# An antibody Fv against an Actinomycetes DNA-binding protein

This site on a DNA-binding protein from Actinomycetes poses a problem of mixed chemistry. Arginines and lysines lie close to glutamates on a largely helical surface, among proline, leucine and tryptophan side chains. A binder must cover the nonpolar patches while compensating any charges it takes out of water. All structures and binding outcomes here are predictions, with no measurements behind them.

Target sequence: MSKSLSTGQLSERWERSPRWIAEQAKAGAIPGAWKLGHLWRFLEADIEAHELAQAVGSNIFELSDQAQRRRTA

Starting Fv: VH: EVQLQQSGAELVRAGSSVKMSCKASGYTFTDFDMNWVKQRPGQGLEWIGYIDPSDDFTKYNEKFKGKTTLTVDKSSSTAYMQLRSLTSEDSAVYFCARDDYRNSNSDGNYWGQGTTLTVSS VL: DISMTQGTSSLSARLGDRVTISCRASQDVGKFLNWYQQKPDGTVSLLIYYASKLQSGVPSRFSGSGSGTDYSLTISTLEQEDIATYFCQQDYKDPLTFGGGTKLEIK

Structure prediction before any mutation:
Amino acid sequence: MSKSLSTGQLSERWERSPRWIAEQAKAGAIPGAWKLGHLWRFLEADIEAHELAQAVGSNIFELSDQAQRRRTA
Amino acid sequence: EVQLQQSGAELVRAGSSVKMSCKASGYTFTDFDMNWVKQRPGQGLEWIGYIDPSDDFTKYNEKFKGKTTLTVDKSSSTAYMQLRSLTSEDSAVYFCARDDYRNSNSDGNYWGQGTTLTVSS
Amino acid sequence: DISMTQGTSSLSARLGDRVTISCRASQDVGKFLNWYQQKPDGTVSLLIYYASKLQSGVPSRFSGSGSGTDYSLTISTLEQEDIATYFCQQDYKDPLTFGGGTKLEIK
């Protein structure tokens, strides 16, 4: 059940072109990326962890809003 | 050397289907996506979609979803595009194109010669 | 969808002129911007990728520049063989989209 994704599958998931995905992988910006010959592979578990980390970062504004709600309760 | 040889011109009636081919040579077919592009006479280029021959993953421009089916035959290194329910709007030149995004274009970008489709009403 | 606008649909220049063709994206495409040449016989080839990188085998008189939403292709010294239509194309986000093209003619 531990599956790897292709560049195309990740491209669809992240709504970016395959070229963008490949450039991010080449730059080391995608944890769990590895190259099999000419093909990039991405372990799905590492992609999910990366997405969670980005969601926490993206939720800085929402977390601040949620923290405000807790303080005013 | 890399070559993409497309099938010959097609004249078909509205309402029918057509399947055109793009035979690849000179490289490992499964290492690169095959893109398809439409060009109407005197018009710009429209991206139809691509297929990854290594796992048959396809992605379509929403505009062409339902109109097109992309397939490959790995044994013959050939990509196919089927267009269904043809109308005059489908009359165009269709290109296959290999992109080398995985290697930052070090292995090059190549286009087929185009297949002219004429749909008669 | 990211729309690509080439403000000039046709352009005439003399041999030896410096020619610049512009392209604007509807949003920042992060230099994921390519330039293609279509010769009069219909043959299409890549000239420039990633905004400014020259594809192998392309003459050095071609160059690309730009960032964000504004990009250009420059031919430093126009030659007869450069008669063609030039398309920009973004490969930042699917669906991939092309500009409307600029037809270059020699007067």

Binder residues carry H: or L: for the heavy or light chain, and target residues have no prefix. Numbering is sequential along each chain. Each candidate is made from the parent, the best design so far, which is initially the starting Fv.

## H:F57H/L:D91S

H:Phe57 in CDR-H2 rests against Gly8 and Gln9, while L:Asp91 in CDR-L3 forms a salt bridge with Arg19 and a backbone hydrogen bond with Ser17. Predicted binding is greatly reduced. The model cannot place this candidate reliably, so lost charge pairing and poorer nonpolar packing are only possible causes.

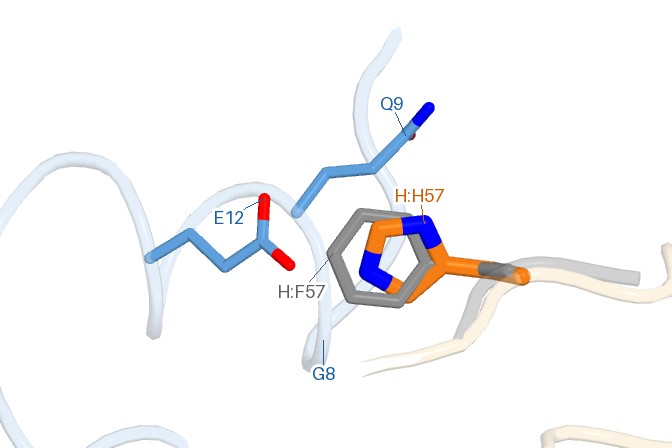
H:F57H beside Gly8, Gln9 and Glu12, with the old side chain gray, the new one orange and target residues blue. In every panel, a dashed line is a polar contact in that particular model; the discussion ignores those that don't recur across predictions.

## H:Y50F/L:Y92F

H:Tyr50 in CDR-H2 lies against Pro18. L:Tyr92 in CDR-L3 covers Arg16 and Trp20 and hydrogen-bonds to Arg16 and Ser17. The candidate underperforms in silico, and its pose is uncertain. Both rings remain, which suggests that at least one hydroxyl matters.

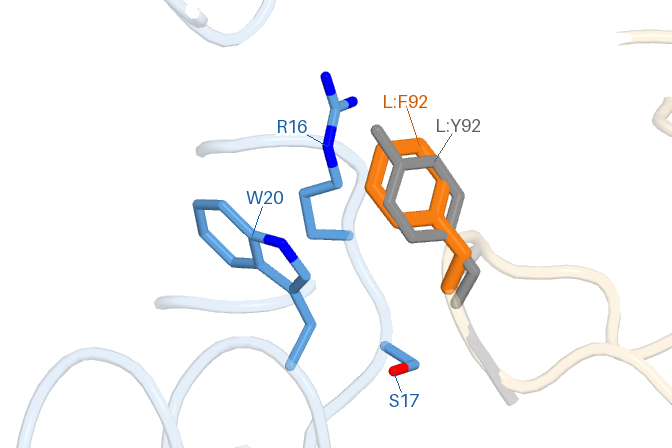
L:Y92F with Arg16, Ser17 and Trp20.

## H:F57T/H:Y101L

These changes replace the ring on Gly8 and Gln9 and the CDR-H3 tyrosine that contacts Thr7, Pro18, Arg19 and Ala22. The pair comes out far behind in the prediction. No dependable pose emerges, but smaller side chains may cover these helices less well.

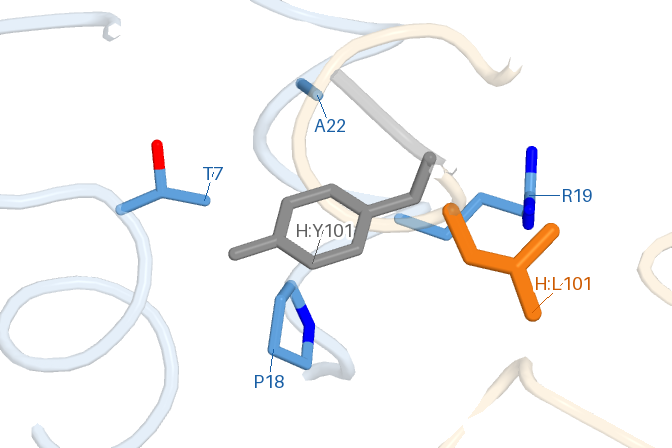
H:Y101L laid onto the parent's pose, near Thr7, Pro18, Arg19 and Ala22.

## H:F57D/H:N103I

H:Phe57 sits over Gly8 and Gln9, and H:Asn103 in CDR-H3 hydrogen-bonds to Lys35 and His38. This candidate is much less likely to bind, by the model. Its placement is unresolved; either a charge at a packing position or the loss of a polar amide could be responsible.

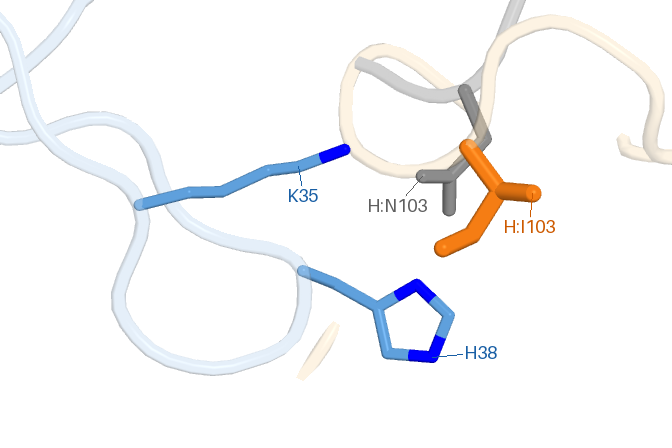
H:N103I superimposed on the parent's pose, beside Lys35 and His38.

## H:D31S/H:Y50F

H:Asp31 in CDR-H1 touches His38, and H:Tyr50 touches Pro18. The result is inferior by the score, with no trustworthy pose. Both candidates carrying H:Y50F have fallen behind, which casts suspicion on that change without isolating it.

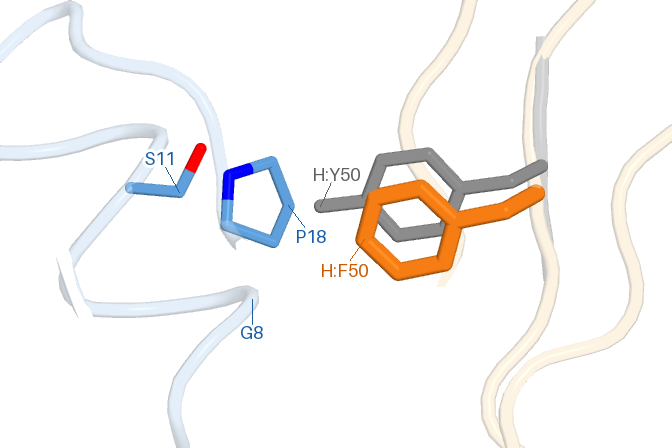
H:Y50F with Gly8, Ser11 and Pro18.

## H:D52A/L:D94T

H:Asp52 in CDR-H2 has no stable target contact, and L:Asp94 in CDR-L3 only grazes Ser11, Arg16, Ser17 and Pro18. Predicted binding is greatly improved, and the candidate becomes the parent.

H:Ala52 likewise lacks a steady contact, and L:Thr94 brushes Ser17 and Pro18. Elsewhere, H:Asp55 gains a hydrogen bond to Ser6 and L:Lys93 settles against Arg16, while H:Asn103 loses its bond to His38. These shifts hardly explain so large a gain. Removing unpaired carboxylates may lower the cost of shedding water, though neither change can be credited alone.

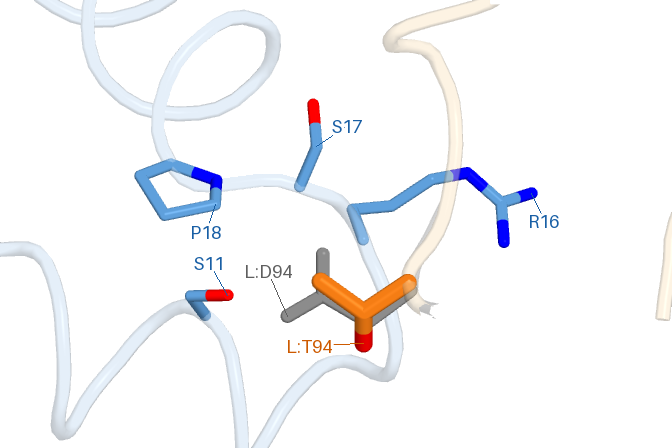
L:D94T among Ser11, Arg16, Ser17 and Pro18.

## H:R102N/H:S104D

In CDR-H3, H:Arg102 leans on Leu39 and makes a backbone hydrogen bond with Trp40, while H:Ser104 hydrogen-bonds to Glu23. The candidate outperforms the parent in silico, and both changes are carried forward.

H:Asn102 lies against Trp40 and makes a backbone hydrogen bond with Lys35. H:Asp104 forms a salt bridge with Lys26, although it also approaches the like-charged Glu23. H:Asn105 gains a hydrogen bond to Arg19, and H:Asp55 loses its bond to Ser6. The new pairing and packing plausibly outweigh the repulsion.

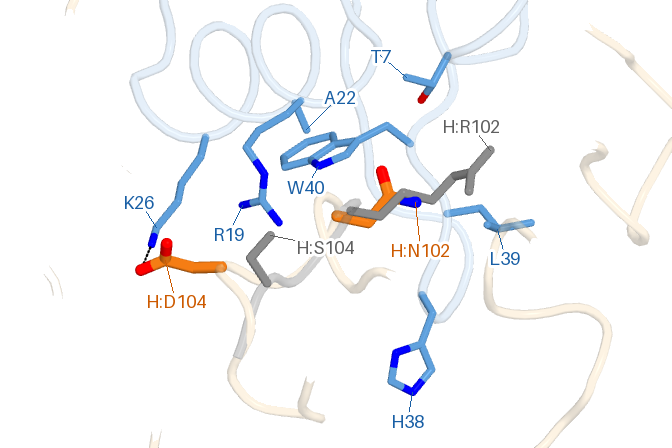
H:R102N/H:S104D with target residues including Arg19, Lys26, Leu39 and Trp40.

## H:F57L/L:D28E

H:Phe57 now contacts Glu12 as well as Gly8 and Gln9; L:Asp28 in CDR-L1 has no lasting contact. Predicted binding is essentially unchanged, so the parent stays. H:Leu57 still covers Gly8 and Gln9, and L:Glu28 finds no partner. A sizeable nonpolar side chain seems sufficient at H:57, even without a ring.

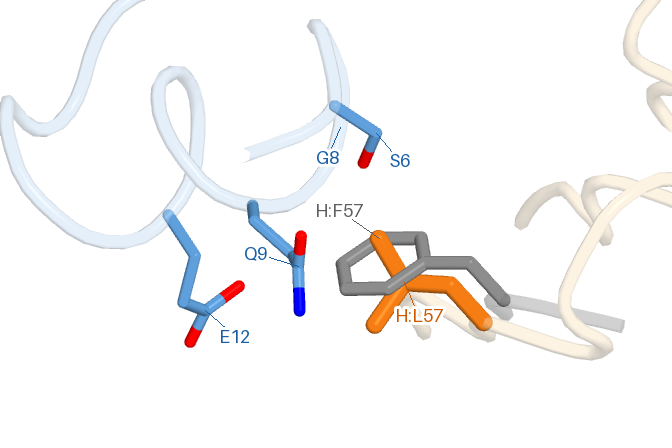
H:F57L beside Ser6, Gly8, Gln9 and Glu12.

## H:Y50E/H:Y101L

Both tyrosines meet Pro18, and H:Tyr101 also reaches Thr7 and Arg19. The candidate comes out behind in the prediction. H:Glu50 scarcely reaches Pro18, and H:Leu101 keeps Pro18 and Arg19 but loses Thr7. The parent's salt bridge from H:Lys59 to Glu12 also disappears. New backbone hydrogen bonds with Arg19 and Lys26 apparently fail to compensate.

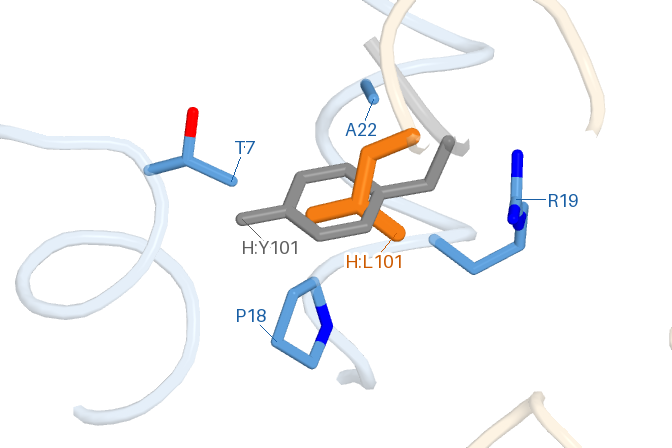
H:Y101L with Thr7, Pro18, Arg19 and Ala22.

## H:S54D/H:N103S

H:Ser54 in CDR-H2 makes only glancing contact with Leu39, as H:Asn103 does with Lys35 and His38. The candidate is about level by the score and is not kept. H:Asp54 rests on Leu39, H:Ser103 makes a backbone hydrogen bond with Lys26, and H:Asp100 pairs with Arg19. H:Asn102 lets go of Lys35 and Trp40, so gains and losses may cancel.

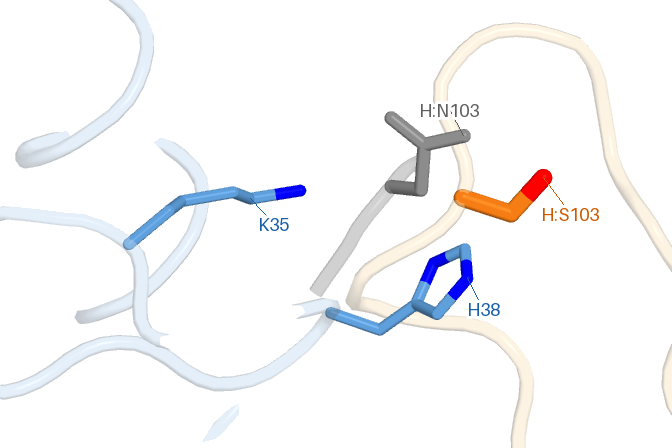
H:N103S near Lys35 and His38.

## H:D31Y/H:N103S

H:Asp31 lies against His38, and H:Asn103 skims Lys35 and His38. The model finds binding about equally likely, and the parent stands. H:Tyr31 keeps the His38 contact, suggesting a tolerant position. Lys26 trades its salt bridge with H:Asp104 for backbone hydrogen bonds with H:Ser103 and H:Tyr101, perhaps an even exchange.

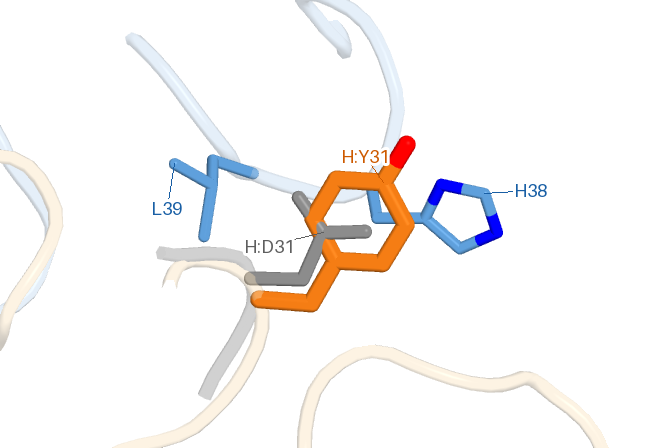
H:D31Y beside His38 and Leu39.

## H:K59Q/L:K93G

H:Lys59 in CDR-H2 pairs with Glu12, while L:Lys93 in CDR-L3 lies along Arg16 despite their like charges. Predicted binding is reduced. H:Gln59 touches Glu12 and hydrogen-bonds to Ser11, L:Gly93 makes only faint contacts, and CDR-H3 loses contacts with Trp40 and Arg19. The missing salt bridge and packing probably cost more than relief from repulsion returns.

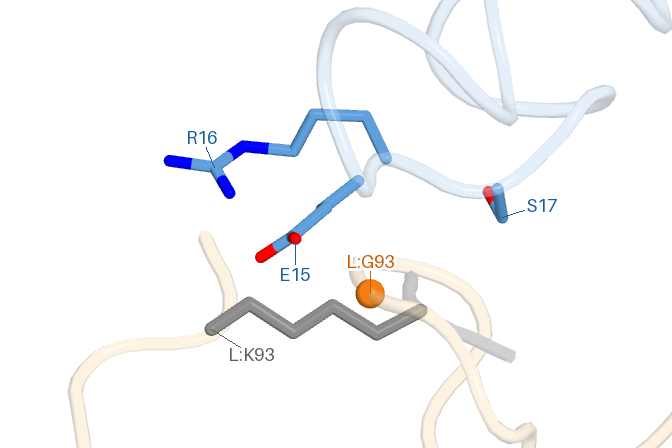
L:K93G with Glu15, Arg16 and Ser17.

## H:Y101F/L:Y92D

H:Tyr101 covers Thr7, Pro18 and Arg19, and L:Tyr92 covers Arg16 and Trp20. This candidate is far inferior by the score. H:Phe101 preserves its packing. L:Asp92 keeps the backbone bonds with Ser17 and gains a salt bridge to Arg16, but no longer covers Arg16 or Trp20. Losing that ring is the likelier cause, although L:Lys53 also comes unfavorably close to Lys26.

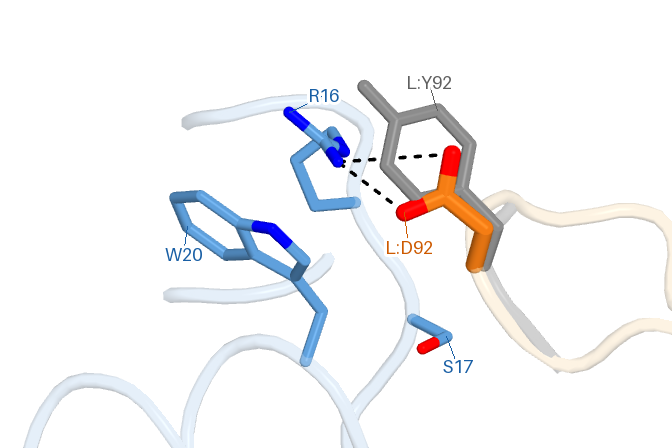
L:Y92D beside Arg16, Ser17 and Trp20.

## H:S54G/L:G30L

H:Ser54 grazes Leu39, and L:Gly30 in CDR-L1 has no consistent contact. The prediction is a near tie, and neither change is kept. Both positions remain peripheral. H:Asp55 gains contact with Ser6 and a salt bridge to Arg41, possibly offset by H:Asn102 leaving Trp40.

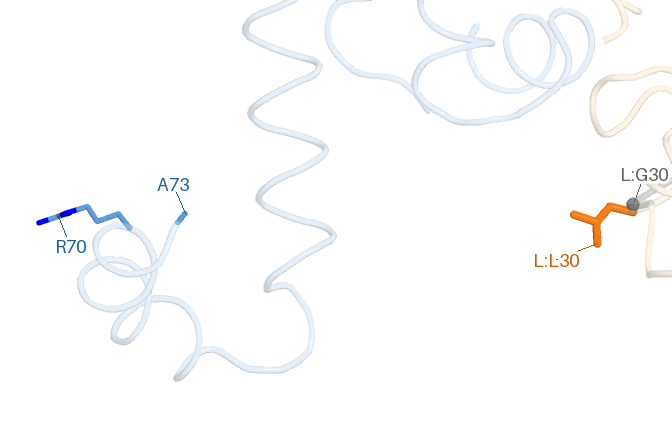
L:G30L with Arg70 and Ala73.

## H:Y50E/L:L96I

H:Tyr50 rests on Pro18, while L:Leu96 in CDR-L3 just reaches Ser17. The pair underperforms in silico. H:Glu50 retains little contact with Pro18, and L:Ile96 has no steady partner. As in the other H:Y50E candidate, the bridge from H:Lys59 to Glu12 is lost, perhaps because the new carboxylate competes for the lysine.

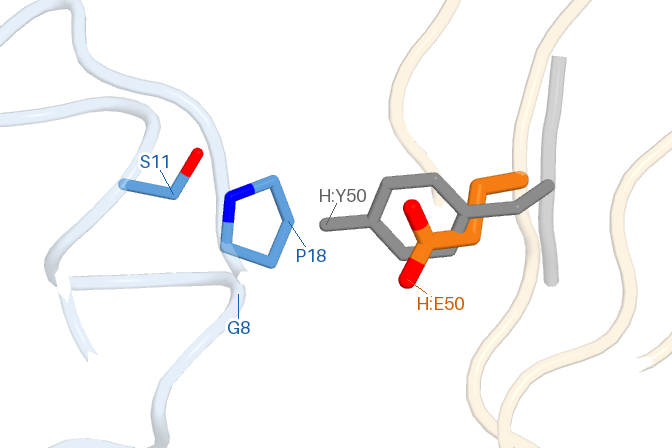
H:Y50E near Gly8, Ser11 and Pro18.

## L:V29I/L:D91T

L:Val29 in CDR-L1 makes no stable target contact, whereas L:Asp91 engages Ser17 and Arg19. By the model, this candidate is less likely to bind. L:Ile29 adds no contact. L:Thr91 keeps the backbone bond with Ser17 and the packing against Arg19, leaving the lost salt bridge as the most plausible cause.

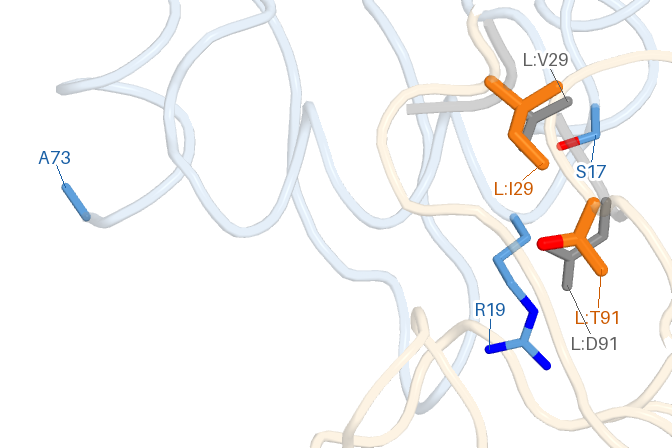
L:V29I/L:D91T with Ser17, Arg19 and Ala73.

## H:N102T/L:D91K

H:Asn102 contacts Lys35 and Trp40, and L:Asp91 pairs with Arg19. Predicted binding is sharply reduced. H:Thr102 makes only marginal contacts, and L:Lys91 keeps just the backbone bond with Ser17. H:Tyr101 also loses Thr7, and H:Asn105 its bond to Arg19. Charge reversal beside Arg19 probably contributes, since every candidate lacking L:Asp91 falls behind.

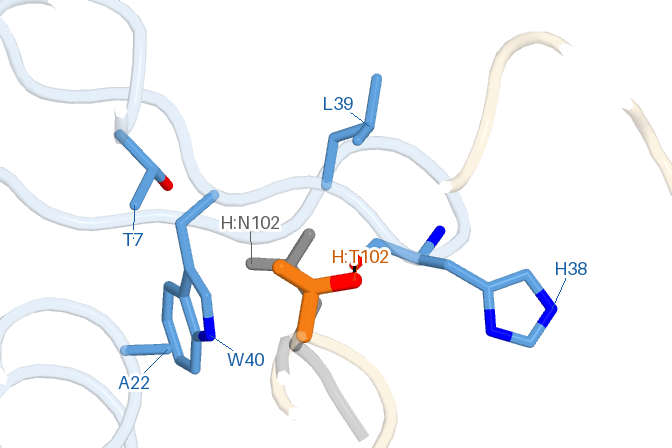
H:N102T among Thr7, Ala22, His38, Leu39 and Trp40.

## The design carrying H:D52A/H:R102N/H:S104D/L:D94T

The best design overall combines these changes. It comes out far ahead of the starting Fv in the prediction, and its interface is modelled with confidence.

Final Fv: VH: EVQLQQSGAELVRAGSSVKMSCKASGYTFTDFDMNWVKQRPGQGLEWIGYIAPSDDFTKYNEKFKGKTTLTVDKSSSTAYMQLRSLTSEDSAVYFCARDDYNNDNSDGNYWGQGTTLTVSS VL: DISMTQGTSSLSARLGDRVTISCRASQDVGKFLNWYQQKPDGTVSLLIYYASKLQSGVPSRFSGSGSGTDYSLTISTLEQEDIATYFCQQDYKTPLTFGGGTKLEIK

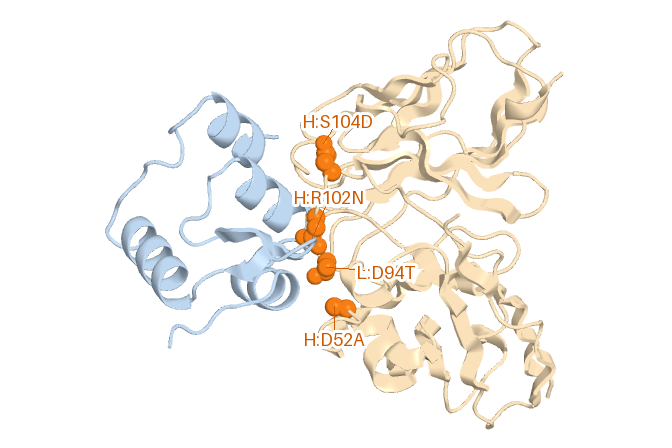
The whole final complex, with the target pale blue, the binder pale orange and side chains that differ from the start as orange spheres.

## What this target wants from a binder

Because all changes come in pairs, preferences at single positions are inferences. The predictions favor an interface centered on the target's stretch from Arg16 to Trp20. Aromatic side chains cover it: H:Tyr50 on Pro18, H:Tyr101 on Pro18 and Arg19, L:Phe32 on Arg19 and Trp20, and L:Tyr92 on Arg16 and Trp20. The carboxylates of L:Asp91 and H:Asp99 pair with Arg19. Of these residues, L:Phe32 and H:Asp99 remain untested.

Around this core, the model favors a bulky nonpolar residue at H:57, lysine at H:59 opposite Glu12, and H:Asn102 with H:Asp104 toward Trp40 and Lys26. The largest predicted gain comes with small neutral residues replacing the acids at H:52 and L:94. Positions H:31, H:54, L:28 and L:30 show some latitude, as does H:103 for serine.

The predictions argue against removing or reversing the charge at L:91, putting an acid at H:50, or making H:57 polar. They also disfavor giving up the ring at L:92, even for a new salt bridge.